Antibody Fv variants against a DUF4279 domain-containing protein

Target, a DUF4279 domain-containing protein from Butyricimonas: MTGLKAVDFKIEKTMYYYSLRIYTVNLIQVRQVNELLGVRSNYPKEDDWSLEVVQKEDDPPFLFIDYFLSLLEGKYEKLESIGISRENISIWVLYEYEGQCNMEYDPVSIKKMGENGIALCISCWEK

Starting Fv, with heavy (HC) and light (LC) chains each numbered sequentially: VH: EVQLVQSGAEVKKPGASVKVSCKASGYISFFTIFHWVRQAPGQGLEWIGGIYPSAGWTKYRQKFQGRVTMTADTSTSTVYMELSSLRSEDTAVYYCARLKLVPPDFFGARGLDVWGQGTLVTVSS VL: DVQVTQSPSSLSASVGDRVTITCRSSQSLLSGGGNNILSWYLHKPGKAPQLLIYEASTRASGVPDRFSGSGSGTDFTLTISSLQPEDFATYYCMQNYEYPRTFGQGTKVEIK

In silico complex, binder last:
């Protein structure tokens, strides 16, 4: 005798994805970035060093610009020495929306993006 | 290595307020949330709430909503928890603890890895 | 709210014994990042709690190899492979999956 448990009907909560992406040319360079930034990629590929953060609907506001730029602070010269220029670096926001997609970025954070020369990339789509 | 040092024991009467401090040995970093947890005599651990100073964000367990306020002073690397309208059942050891923010599950992944020594708050008439 | 329930509430054991403590969550703790957002703590009277295990199975820095965590979804286990004198304490699981954060009621491990 079998029956469905209440837990089998759990409704999935909304998730937001933020990432720091660095285009690389091989796994040696991926390891060099890990050491330089002091954080490991959670999606390493030969051509892609990516660090993804997943935010749940009820989490605190994730200050992703400040977080990702803080990892890069003071590291640009060393990154250049291993073959990574600022044009190889981008910050991504991925968001699947329902109805209306409103985004607000405070001026201080946007100024930091510009001063660092780092692209902010947004990919959003309707469900 | 981050260390958390809390203010000393307090004895209070019912109806009073208490403000417990928790000083971090370094600066309050962008990558840290502080949680407050208490243990009443003979009871288990109870989560009270949390504060993310960099975002100006707080969250409280509903039973404490309206009686608890968590604040931070980044210039002194100190977070505070104030509990008002004290009752005898609020007698407990109060702990602050650090949540280190680490991808991918940032706000929950690493658990509470650094704890303050605890602050005994006694509420008696 | 997510409830986490420990079993047993207490146990008696001798030095060298294998000890197993379970924690059951009312909801899955498996995140979109692929991790189970559950942690285990050791707590002795007069001391601050100490993190033992995070993400269900990862030992915190400085925690001896005799401590291990396992499980996924709703069912989790803390195992102490060979109990030592300093391991007599109360153990708690905690879910960090959603707010409010919640602890299990605790498991007291006592000397036999």
């Amino acid at each position: 005798m079998t029956g469905l448990k209440a837990v089998d009907f759990k409704i999935e909560k909304t998730m937001y994805y933020y990432s720091l992406r660095i285009y690389t040319v091989n796994l040696i360079q991926v390891r060099q970035v890990n050491e330089l930034l002091g954080v490991r990629s959670n999606y390493p590929k030969e051509d892609d060093w990516s660090l993804e953060v997943v935010q749940k609907e009820d989490d605190p506001p994730f200050l992703f610009i400040d977080y990702f730029l803080s990892l890069l602070e003071g590291k640009y010269e060393k990154l250049e020495s291993i073959g990574i220029s600022r044009e190889n670096i981008s910050i991504w926001v991925l968001y699947e929306y329902e109805g209306q997609c409103n985004m607000e970025y405070d001026p201080v954070s946007i100024k930091k993006m510009g001063e660092n020369g780092i692209a902010l990339c947004i990919s959003c789509w309707e469900k | 290595e981050v260390q958390l040092v809390q203010s000393g024991a307090e004895v209070k009467k019912p109806g009073a307020s208490v403000k417990v401090s928790c000083k971090a040995s370094g600066y309050i970093s962008f990558f840290t949330i502080f949680h407050w947890v208490r243990q009443a005599p003979g009871q288990g651990l109870e989560w009270i709430g949390g504060i993310y100073p960099s975002a100006g964000w707080t969250k409280y367990r509903q039973k404490f909503q309206g009686r608890v306020t968590m604040t931070a002073d980044t210039s002194t690397s100190t977070v505070y928890m104030e509990l008002s309208s004290l009752r005898s059942e609020d007698t407990a050891v109060y702990y602050c603890a650090r949540l280190k923010l680490v991808p991918p599950d940032f706000f929950g992944a690493r658990g509470l890895d650094v704890w303050g020594q605890g602050t005994l708050v006694t509420v008696s008439s | 709210d997510v409830q986490v329930t420990q079993s047993p509430s207490s146990l008696s054991a001798s030095v060298g014994d294998r000890v197993t403590i379970t924690c059951r969550s009312s909801q899955s703790l498996l995140s979109g990042g692929g991790n189970n957002i559950l942690s285990w703590y050791l707590h002795k009277p007069g001391k601050a709690p100490q993190l033992l295990i995070y993400e269900a199975s990862t030992r915190a820095s400085g925690v001896p190899d005799r401590f291990s965590g396992s499980g996924s979804g709703t069912d989790f286990t803390l195992t102490i492979s060979s109990l030592q004198p300093e391991d007599f304490a109360t153990y708690y699981c905690m879910q960090n999956y959603e707010y409010p954060r919640t602890f299990g009621q605790g498991t007291k491990v006592e000397i036999k």

All structures and binding effects described here were predicted by computation, not measured in experiments.

Design 1. Substituting S to V at HC position 54 was predicted to be neutral, so the starting Fv remained the parent. Both side chains only grazed target L63 from CDR-H2, which suggests that valine added little useful hydrophobic contact.

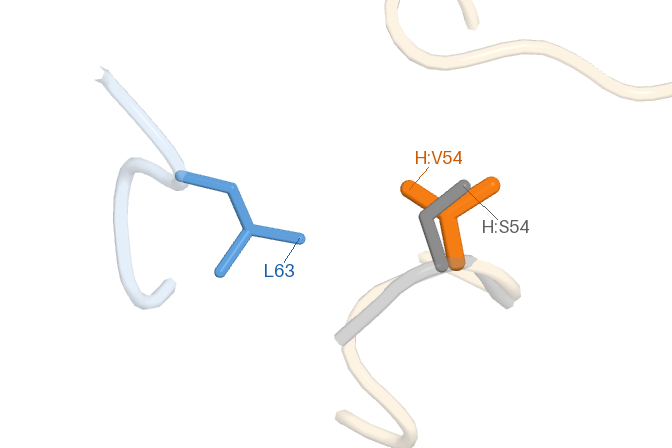
S (gray) to V (orange) at HC position 54, with target L63 in blue. The close-ups each come from a single predicted structure, whose polar contacts are dashed; only those that persist from model to model count as bonds in the text.

Design 2. With F to N at HC position 30, the design ranked better and became the parent. The CDR-H1 phenylalanine had rested against target L63, D66 and Y67, whereas asparagine only brushed L63. HC F31 gained contact with target D66, while HC P104 lost its backbone hydrogen bond to target V54 and LC Y97 its packing against target K56. LC E98 also no longer lay near target D58. Less repulsion between these acids may have helped, but the contacts did not clearly explain the gain.

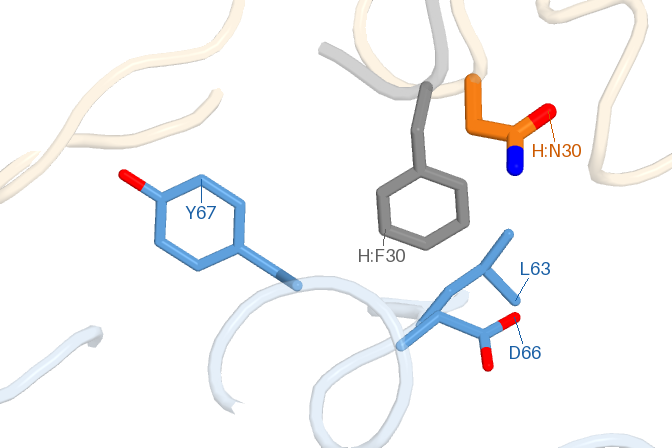
F to N at HC position 30, with target L63, D66 and Y67.

Design 3. F to Q at HC position 107 was computed to be unfavorable. This CDR-H3 ring had covered target loop residues D59, P60 and F62. Glutamine reached only D59, and neighboring HC F106 lost target Y67. A flexible amide was probably a poor match for the nonpolar proline and phenylalanine rings.

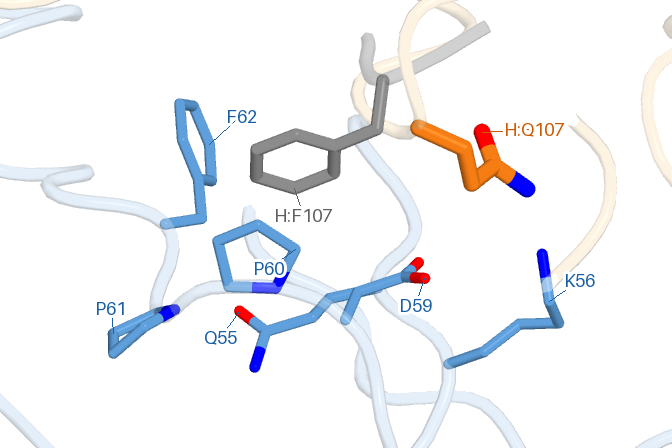
F to Q at HC position 107, with target D59, P60 and F62.

Design 4. The substitution of P to N at HC position 103 was predicted to be strongly deleterious. Proline had nestled against target L51, V53 and Y67, and the variant could not be placed reliably on the target. Proline likely supplied both a compact nonpolar surface and a restraint on the shape of CDR-H3.

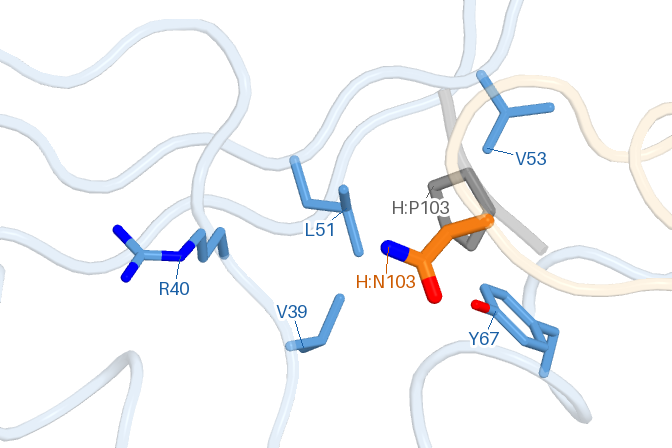
P to N at HC position 103, with target L51, V53 and Y67.

Design 5. Changing F to G at HC position 107 was expected to give a weaker binder. Glycine kept none of the contacts with target D59, P60 and F62. HC F106 picked up target D59 and P60 but gave up Y67, and LC Y99 gained target P60. These adjustments apparently could not replace the missing ring.

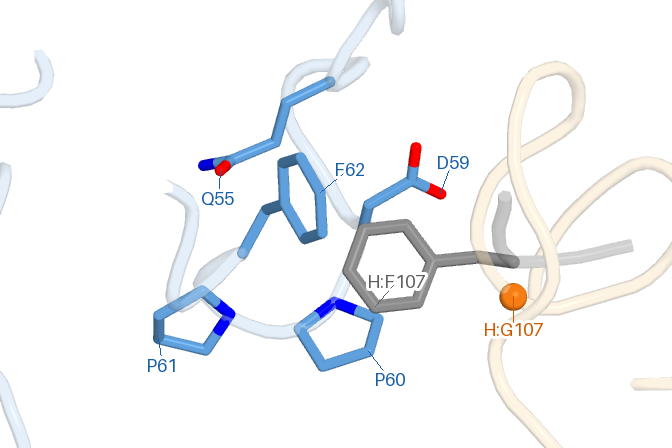
F to G at HC position 107, with target D59, P60 and F62.

Design 6. L to V at HC position 101 ranked worse than the parent. Leucine had made no persistent target contact, and valine only skimmed target Y67, so the contacts left the result unexplained. A beta-branched residue may have suited the CDR-H3 conformation less well.

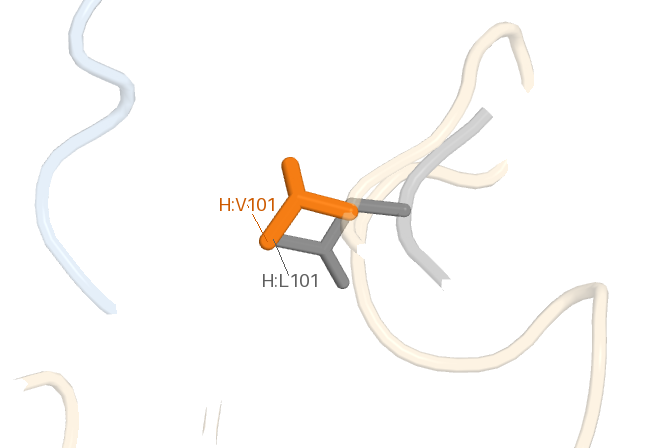
L to V at HC position 101, with no target residue near enough to show.

Design 7. S to Y at HC position 54 was predicted to diminish binding. Where serine had scarcely reached target L63, tyrosine packed against it and hydrogen-bonded to target D66. The backbone bond between HC P104 and target V54 also returned. These gains did not account for the outcome, although valine's neutrality suggests that the larger ring carried a cost.

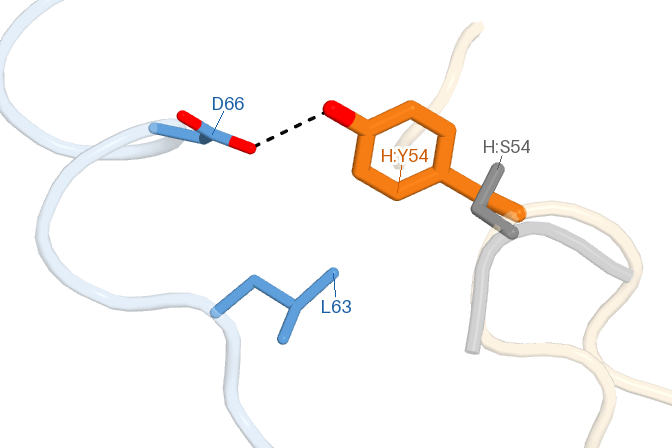
S to Y at HC position 54, with target L63 and D66.

Design 8. The design carrying F to N at HC position 31 ranked about level with the parent, which was kept. This CDR-H1 position lost its packing against target helix residues D66 and Y67. Elsewhere, HC P104 regained its backbone bond to target V54, and LC E98 again approached the like-charged target D58. Gains and losses may have canceled.

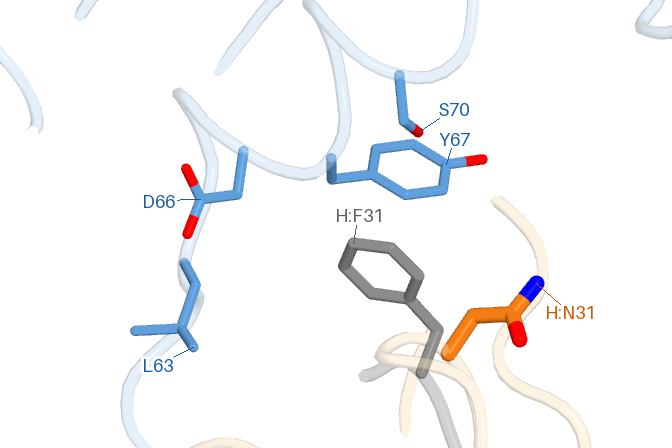
F to N at HC position 31, with target L63, D66, Y67 and S70.

Design 9. F to M at HC position 31 was computed to be unfavorable. Methionine kept contact with target Y67 and exchanged D66 for L63, while HC F107 gained target Q55. Since asparagine had been tolerated without any lasting contact, loss of the aromatic ring alone could not explain this result.

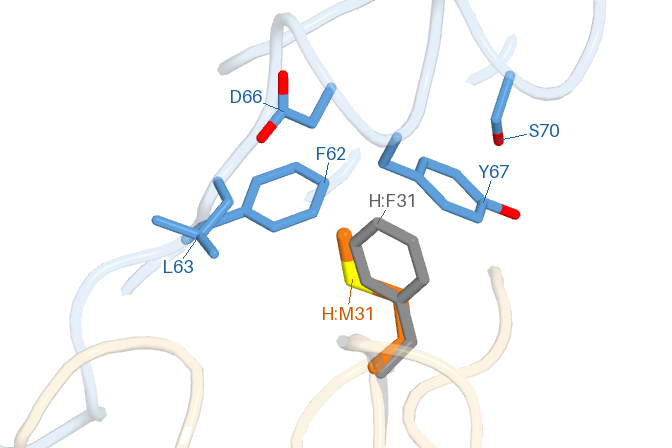
F to M at HC position 31, with target L63, D66 and Y67.

Design 10. G to H at LC position 33 was predicted to boost binding and was carried forward. Glycine had made no stable contact from CDR-L1, whereas histidine lay against target Y43 and the strand residue V54. LC Y99 also gained target P60. The imidazole ring probably helped by extending the interface over aromatic and aliphatic surface that glycine could not reach.

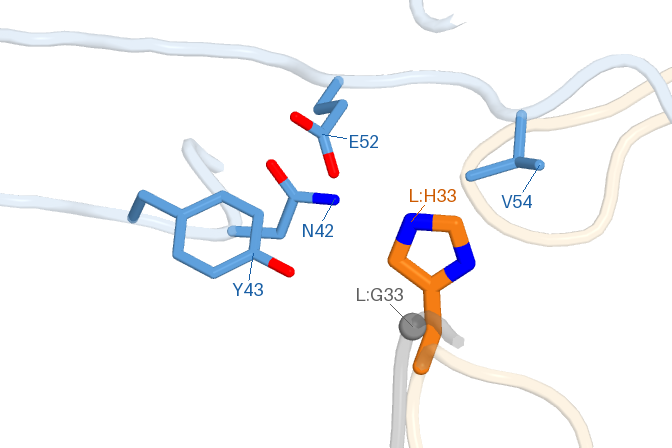
G to H at LC position 33, with target N42, Y43, E52 and V54.

Design 11. With Y to K at LC position 99, the Fv was expected to be a much weaker binder. The CDR-L3 tyrosine had leaned on target D58 and P60, while lysine made only a hydrogen bond to the D58 backbone. Although this target loop is acidic, a broad ring seemed to serve it better than a positive charge.

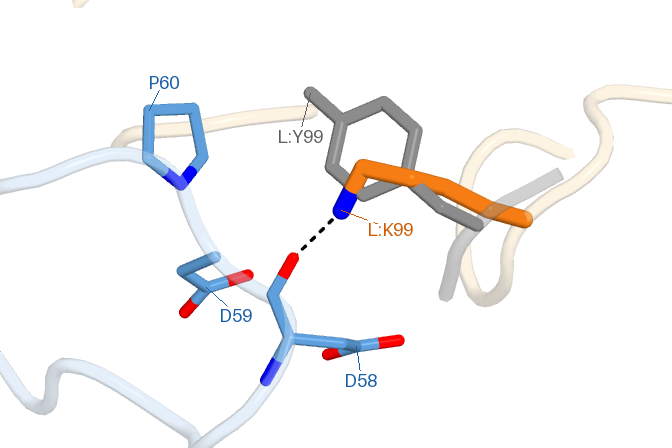
Y to K at LC position 99, with target D58, D59 and P60.

Design 12. I to F at HC position 33, in CDR-H1, was predicted to be deleterious. Both residues contacted target P60, but in the variant LC Y99 lost that proline and HC W57 gained target D59. The bulkier side chain may have disturbed the close arrangement around target P60.

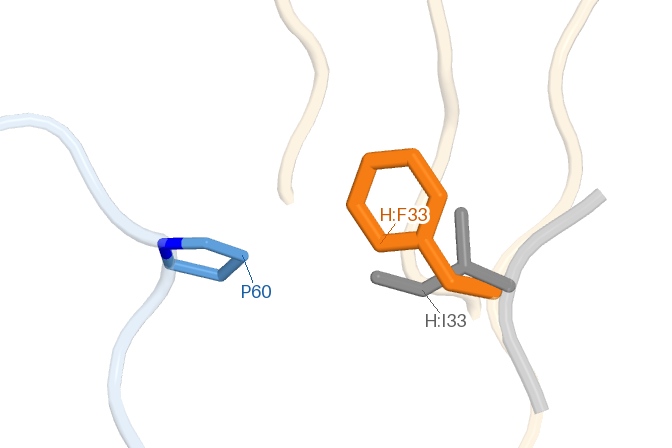
I to F at HC position 33, with target P60.

Design 13. Substituting W to V at HC position 57 gave a design that ranked far worse. The CDR-H2 tryptophan had spanned target P60 and P61, and with valine no dependable binding orientation emerged. Proline rings pack well against aromatic faces, and valine was presumably too small to stand in for the indole.

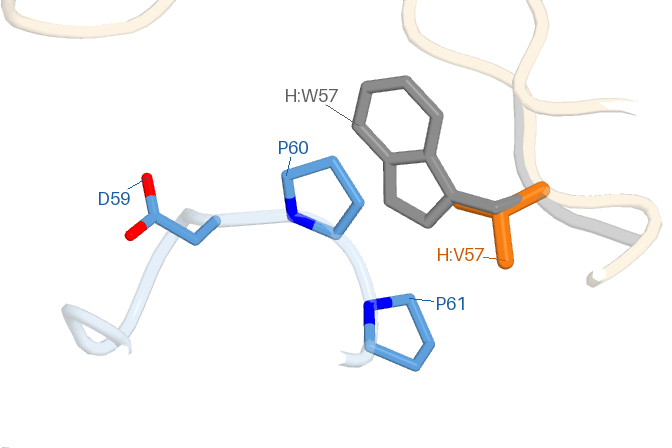
W to V at HC position 57, overlaid on the parent's pose, with target D59, P60 and P61.

Design 14. G to V at LC position 32 was computed to be favorable, and this design became the parent. Glycine had lacked a consistent contact, whereas valine met target strand residues M15 and V54. Adjacent LC H33 also gained target E52. Burial of this hydrophobic patch was the likely benefit, perhaps aided by better placement of the histidine.

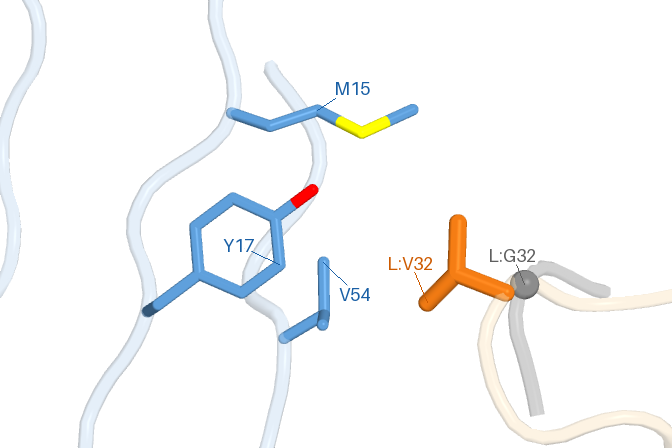
G to V at LC position 32, with target M15, Y17 and V54.

Design 15. P to R at HC position 103 was predicted to diminish binding sharply. Proline had sat against target L51 and Y67 in the parent, and the arginine variant yielded no trustworthy model of the complex. As with asparagine, the cause may have been a polar group on a hydrophobic patch, a loosened CDR-H3, or both.

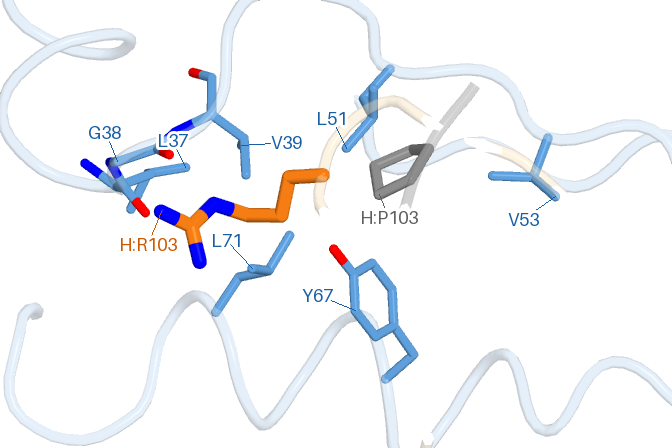
P to R at HC position 103, overlaid on the parent's pose, with target L51, V53 and Y67.

Design 14 was the best overall and ranked far better than the starting Fv. It combined F to N at HC position 30, G to V at LC position 32 and G to H at LC position 33.

Its sequence: VH: EVQLVQSGAEVKKPGASVKVSCKASGYISNFTIFHWVRQAPGQGLEWIGGIYPSAGWTKYRQKFQGRVTMTADTSTSTVYMELSSLRSEDTAVYYCARLKLVPPDFFGARGLDVWGQGTLVTVSS VL: DVQVTQSPSSLSASVGDRVTITCRSSQSLLSVHGNNILSWYLHKPGKAPQLLIYEASTRASGVPDRFSGSGSGTDFTLTISSLQPEDFATYYCMQNYEYPRTFGQGTKVEIK

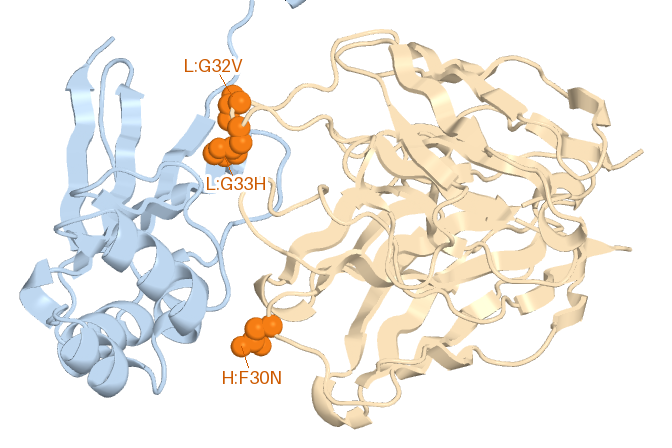
The final complex, with the target pale blue, the Fv pale orange and side chains that differ from the start as orange spheres.

Overall, the predictions favored a binder that surrounded the target's D58 to F62 loop, especially P60, with aromatic rings: HC W57, HC F107 and LC Y99. The smaller or more polar replacements tried at these positions ranked worse, as did enlarging HC I33 to phenylalanine. They also strongly favored proline over asparagine or arginine at HC position 103, facing target L51 and Y67. In CDR-L1, valine at LC position 32 and histidine at 33 were preferred to glycine, together covering target M15, E52 and V54, with a hydrogen bond from the histidine to target Y43. The final model also had a salt bridge from LC E98 to target K13 and a backbone hydrogen bond between LC Y97 and target K56, neither tested by substitution.

Near target L63 and D66, more contact was not in itself predicted to help. Asparagine was preferred to phenylalanine at HC position 30, serine or valine to tyrosine at HC position 54, and phenylalanine or asparagine to methionine at HC position 31. The predictions also favored leucine over valine at HC position 101, even though leucine made no lasting contact with the target.